Student: What is the starting design, and how does it sit on its target?

Tutor: It is a 94-residue minibinder against a ricin B lectin domain-containing protein from Streptomyces. All structures and outcomes here are computed predictions, untested by experiment.

Student: The target sequence is: MTFTGRTAAVTAAAGALMLLTPSISHADSTSFVNWGSRKCLEIENSSSRNGARAQQWDCNGQDGAAWEWEWVGPGRQYWIRNAHNGKCLEVADSRRDNGAPVQLWDCSKTARGQLWLKPPAGSWEITNYGSGKALEVENSSTRNGARVQQWTWTGADGQKWY

The binder starts as: MLKKLTKQQLIDLVKSMKGELSDKAIKFTVQMVEENKKESFTLSEIGDIKSLAYDAFIKDLKENGEEITEEVEEDFIEQLRLITKAAKKAIRAQ

Here is the predicted structure of the unmutated complex.
Amino acid sequence: MTFTGRTAAVTAAAGALMLLTPSISHADSTSFVNWGSRKCLEIENSSSRNGARAQQWDCNGQDGAAWEWEWVGPGRQYWIRNAHNGKCLEVADSRRDNGAPVQLWDCSKTARGQLWLKPPAGSWEITNYGSGKALEVENSSTRNGARVQQWTWTGADGQKWY
Amino acid sequence: MLKKLTKQQLIDLVKSMKGELSDKAIKFTVQMVEENKKESFTLSEIGDIKSLAYDAFIKDLKENGEEITEEVEEDFIEQLRLITKAAKKAIRAQ
Repeated sequence: MTFTGRTAAVTAAAGALMLLTPSISHADSTSFVNWGSRKCLEIENSSSRNGARAQQWDCNGQDGAAWEWEWVGPGRQYWIRNAHNGKCLEVADSRRDNGAPVQLWDCSKTARGQLWLKPPAGSWEITNYGSGKALEVENSSTRNGARVQQWTWTGADGQKWY
Repeated sequence: MLKKLTKQQLIDLVKSMKGELSDKAIKFTVQMVEENKKESFTLSEIGDIKSLAYDAFIKDLKENGEEITEEVEEDFIEQLRLITKAAKKAIRAQ
């Protein structure tokens, strides 16, 4: 049985189960699990197209939900890159308004909507550097396919990721 | 399973980049790795080290009365970005 996504240290192998080890396909891949829904941040259909929408979906180890933090600048400025296609998670068009959608796009150091503040240990807020707004699942939805967007931090469960 | 570089592997990698990195970029990055309590680092944890190295660089300029210009800062930041590329290659080669 293969486990996908981040695993807490308390997990122990059950009697009839052993870890299956698929070959590791990327160096520092992780998943982002929404606190409100327990679902993963993904790009719809694991698309590699510029403009493909970000959403949440059950954590199935899909390529579209495999991410890595890549340092871009001081003050915890990072890209969030898809581990398989190398493109960046961004707020569309570097918009600064609440409700602006999050999507996949070719990485550019000048696109401020592609810069995210990596939270310090013990914190769950992922903040867009360009707008100051939090990455969130719209309305703290718990359904598969719910859109991911930016919104002013309110502390809602849909704005927290681990 | 996340891949990591050990403290020594990261130090050796950064030192091997002489000619690509300035002496200060090597100095402050190695210092921050050596002072870190962790014995191994994921790619994102290496990013945290680079942020600390940047802070050390800025502190050094201030302590020596040197002017901190946008050009000086950006040049140092670009050197730290080279470490990301090298670290990805090193992790992938494992």

Which parts meet?

Tutor: The binder's third and fourth helices lie against the target's Trp71 and the loop around Pro74. At the edges, binder Asp48 pairs with target Lys118, binder Lys88 pairs with target Glu68 and Glu70, and the binder's N-terminus rests on target residues Ala27 to Ser29.

Student: What does Leu43→Ala do in the third helix?

Tutor: Predicted affinity decreases sharply. Leu43 packs against target Asp28 and hydrogen-bonds to it through the backbone. With alanine, no reliable pose emerges. Alanine has the same backbone groups, so the lost bulk is the likelier cause.

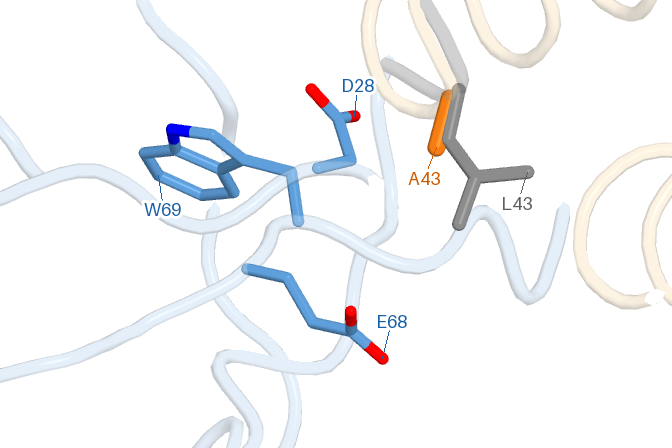
Leu43→Ala overlaid on the baseline pose near target Asp28, Glu68 and Trp69, with the old side chain gray, the new one orange and target residues blue. Throughout, dashed lines are the polar contacts of just the one model drawn; the text goes by what most predictions agree on, which may be fewer bonds.

Student: And Lys3→Leu, near the N-terminus?

Tutor: Predicted binding is greatly reduced. Lys3 lies against target Ala27, and their backbones share a hydrogen bond. The leucine design has no dependable placement. Leucine could make that same bond, so the contacts leave this unexplained.

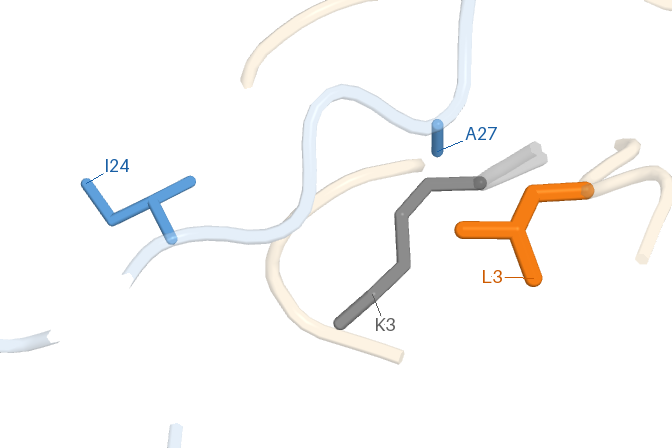
Lys3→Leu with target Ile24 and Ala27.

Student: How about Thr84→Asp in the fourth helix?

Tutor: Predicted affinity decreases. Thr84 has no consistent target contact in this baseline, yet aspartate leaves the pose uncertain. A negative charge near target Glu70 may be unwelcome.

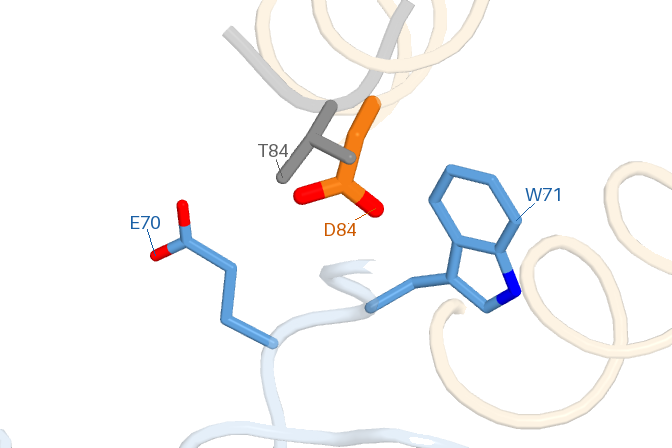
Thr84→Asp with target Glu70 and Trp71.

Student: What happens with Leu80→His?

Tutor: There is a large decrease in predicted affinity. Leu80, in the fourth helix, packs against target Trp71, while the histidine design finds no convincing pose. A polar ring is probably a poor substitute for leucine's nonpolar surface against the indole.

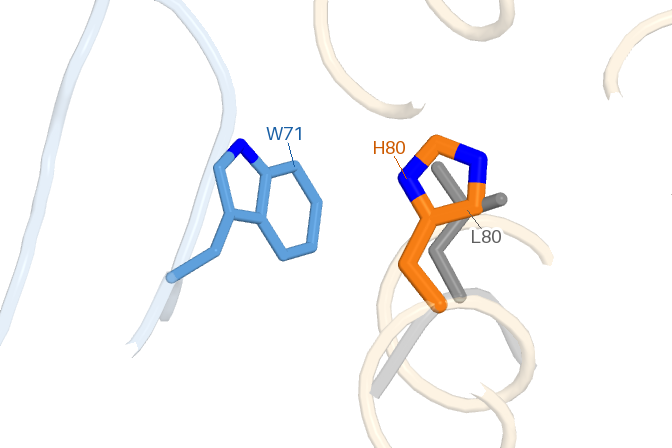
Leu80→His overlaid on the baseline pose beside target Trp71.

Student: And Ser51→Leu in the third helix?

Tutor: Predicted binding is much reduced. Ser51 hydrogen-bonds to target Trp71. Leucine's side chain cannot, and its extra bulk may crowd the neighboring target loop. No trustworthy pose results.

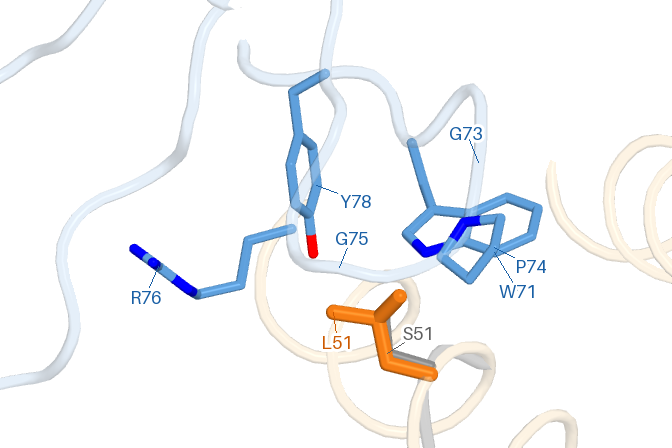
Ser51→Leu overlaid on the baseline pose by target Trp71, Tyr78 and the Gly73 to Arg76 loop.

Student: What about Leu2→Glu?

Tutor: Predicted affinity decreases steeply. Leu2 rests on target Asp28 and Ser29, and with glutamate the binder's position becomes uncertain. Repulsion from Asp28 is a plausible reason.

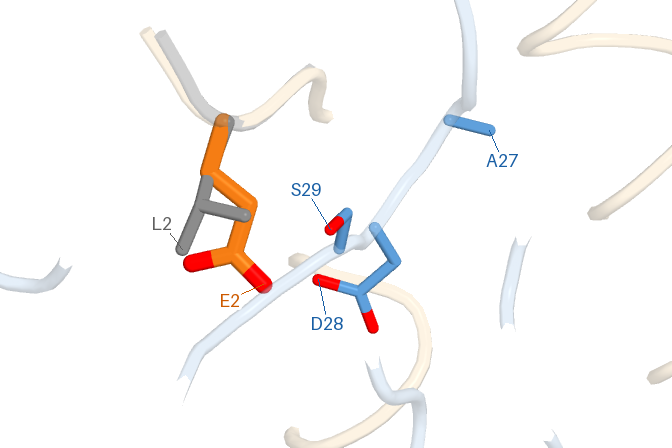
Leu2→Glu overlaid on the baseline pose near target Ala27, Asp28 and Ser29.

Student: How does Lys88→Arg fare?

Tutor: Predicted binding is essentially unchanged, so lysine stays. Either residue reaches from the fourth helix to form salt bridges with target Glu68 and Glu70, and either sits near the like charge of the target's Arg81. The charge seems to matter more than its shape.

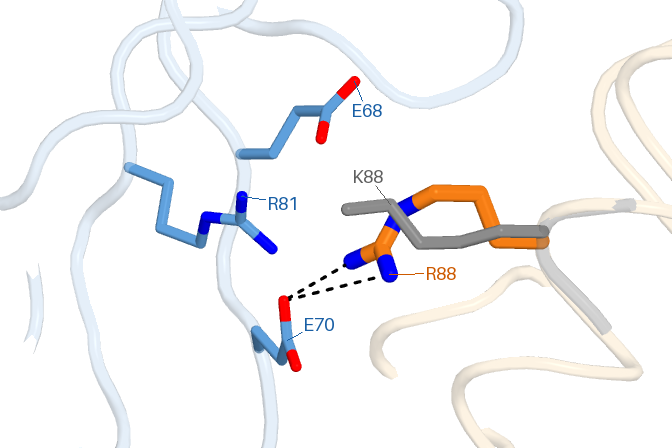
Lys88→Arg with target Glu68, Glu70 and Arg81.

Student: What does Ser51→Asp give?

Tutor: Predicted binding is improved, and this design becomes the baseline. Aspartate keeps serine's hydrogen bond to target Trp71. It also nestles against target Pro74, Gly75 and Arg76, hydrogen-bonding to the backbone of Gly75 and Arg76. A short carboxylate is well suited to accepting bonds from a loop's amides, which probably explains the gain. Elsewhere, binder Ser44 adds a backbone hydrogen bond to target Lys118.

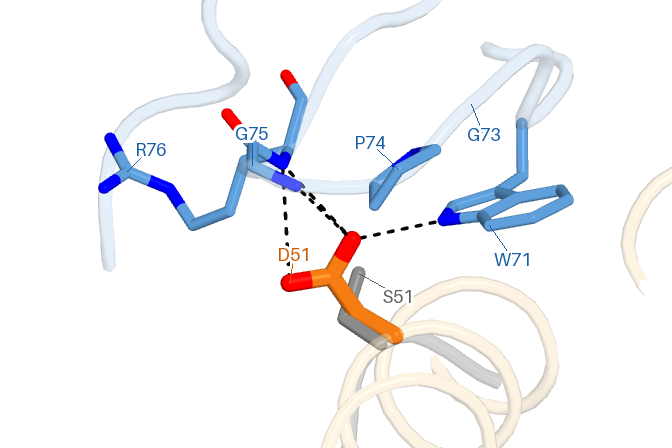
Ser51→Asp with target Trp71 and the Gly73 to Arg76 loop.

Student: On that baseline, what about Thr84→Gln?

Tutor: Predicted affinity decreases. Thr84 now packs against target Glu70, whereas glutamine only grazes Glu70 and Trp71. Since both aspartate and the uncharged glutamine do worse, threonine's compact, branched shape may be what fits here.

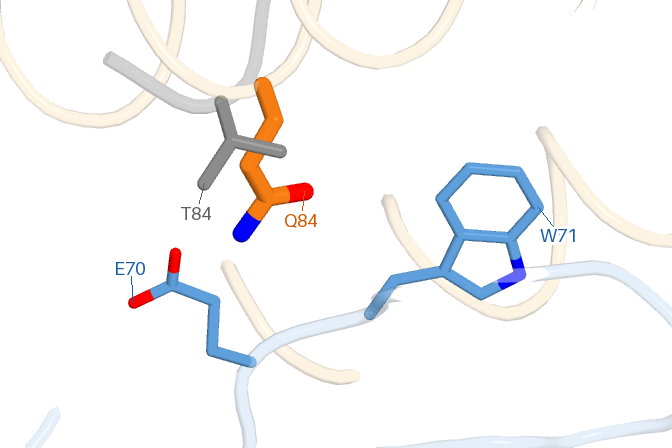
Thr84→Gln with target Glu70 and Trp71.

Student: And Asp51→Phe?

Tutor: Predicted binding is heavily reduced. Phenylalanine cannot make aspartate's hydrogen bonds to target Trp71 and the loop, and no reliable pose remains. Together with the leucine result, this suggests a site for a small polar group.

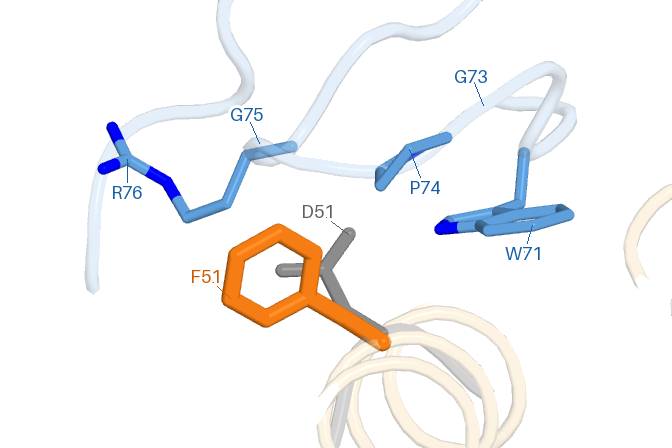
Asp51→Phe overlaid on the baseline pose by target Trp71 and the Gly73 to Arg76 loop.

Student: What does Lys50→Leu do next door?

Tutor: Predicted affinity increases greatly, and the mutation joins Asp51 in the baseline. Both side chains pack against target Trp71, but leucine presumably covers the ring without bringing a charge along, and it suits a helix. Binder Asp48 also gains a salt bridge with target Arg76, while the binder's Arg81 stops packing on Trp71.

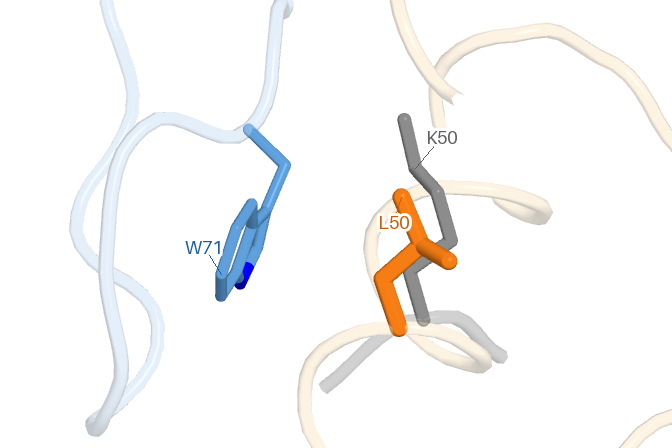
Lys50→Leu beside target Trp71.

Student: How about Met1→Phe?

Tutor: Predicted binding stays about the same, and methionine is retained. Met1 only brushes target Ala27, and phenylalanine brushes Ile24 and Ala27. Such glancing contact apparently contributes little.

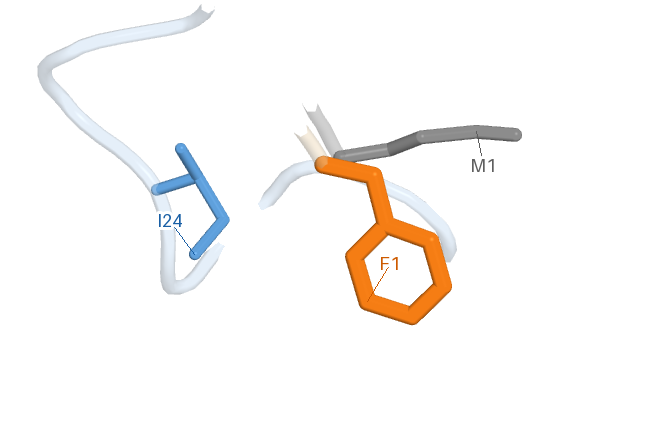
Met1→Phe near target Ile24, with the baseline binder overlaid on the new pose.

Student: And Gly47→Asp in the third helix?

Tutor: A large decrease in predicted affinity follows. Gly47 makes a backbone hydrogen bond to target Tyr78. Aspartate loses it and presses against Trp71 and Tyr78, and the binder shifts. Its Arg81 regains Trp71, but Leu2 leaves target Asp28 and Ser29, and Ser44 stops packing on target Trp69. There may be little room for a side chain here.

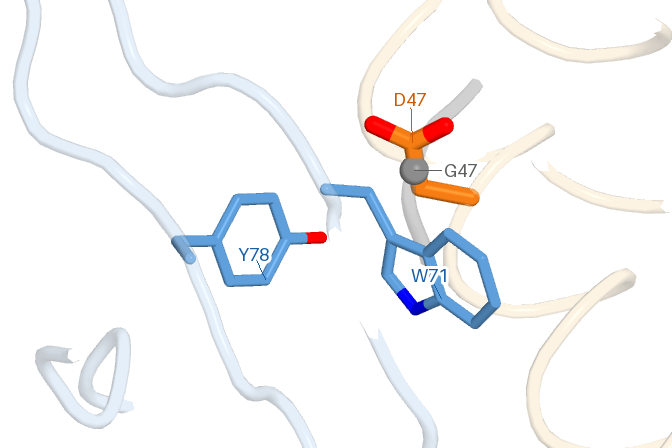
Gly47→Asp with target Trp71 and Tyr78.

Student: What about Leu50→Pro?

Tutor: Predicted binding is strongly reduced. Proline still touches target Trp71, but the pose moves, with the same losses at binder Leu2 and Ser44. New contacts, including binder Leu43 on target Asp28 and binder Lys88 with the backbone of target Trp69, do not compensate. Proline lacks the amide hydrogen a helix needs, so it probably distorts the third helix.

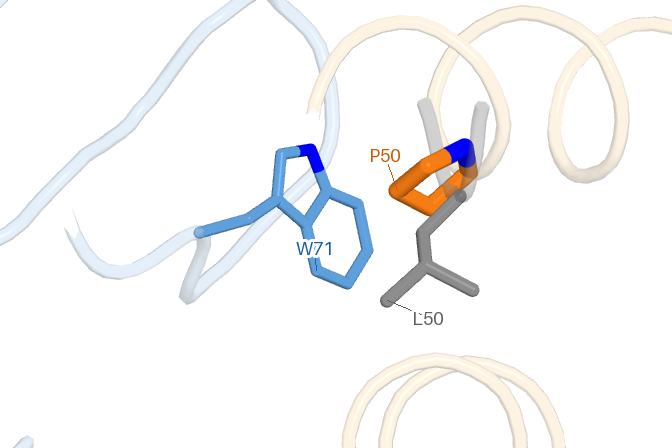
Leu50→Pro beside target Trp71.

Student: And Lys3→Glu?

Tutor: Predicted binding is about unchanged, so Lys3 stays. The backbone bond to target Ala27 disappears, glutamate lies against Asp28 despite their like charges, and binder Leu2 loses Asp28 and Ser29. The contacts don't explain this tolerance, though the newer baseline may depend less on its N-terminus.

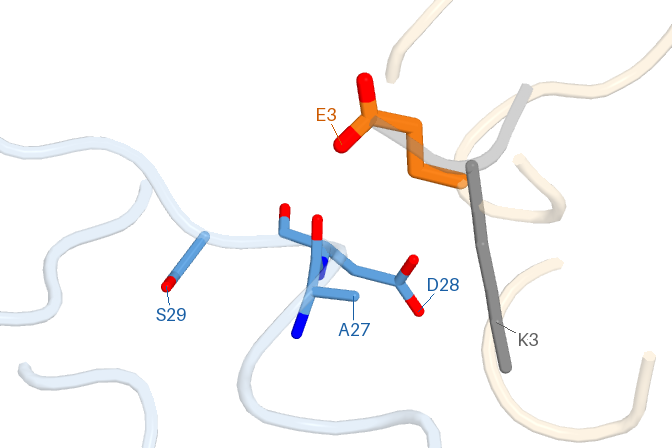
Lys3→Glu with target Ala27, Asp28 and Ser29.

Student: Which design is best overall?

Tutor: The one carrying Ser51→Asp and Lys50→Leu. Its predicted binding is greatly improved over the start, and its interface is modelled with confidence.

Its sequence is: MLKKLTKQQLIDLVKSMKGELSDKAIKFTVQMVEENKKESFTLSEIGDILDLAYDAFIKDLKENGEEITEEVEEDFIEQLRLITKAAKKAIRAQ

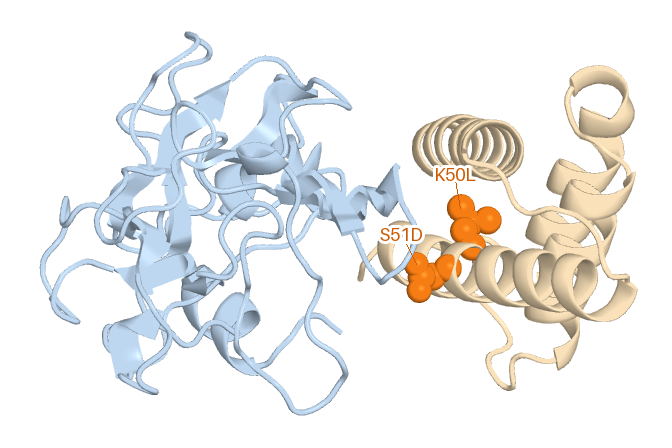
The final complex, with the target pale blue, the binder pale orange and side chains that differ from the start as orange spheres.

Student: So what does this target want from a binder?

Tutor: The predictions favor nonpolar packing around target Trp71, from leucines at binder positions 50 and 80, supported by Ile77. At 51 they favor a short polar residue, with aspartate best among those tried, bonding to Trp71 and the loop backbone. They also favor glycine at 47 against target Tyr78, threonine at 84 against target Glu70, and Leu43, although its direct contact is absent from the final interface.

Complementary charges surround this center: lysine or arginine at binder 88 faces target Glu68 and Glu70, and binder Asp48 faces target Arg76 and Lys118.

The predictions argue against bulky hydrophobes at 51, proline at 50, histidine at 80, aspartate at 47, and aspartate or glutamine at 84. N-terminal effects are less consistent, but glutamate at 2 and leucine at 3 are both strongly disfavored in the starting design.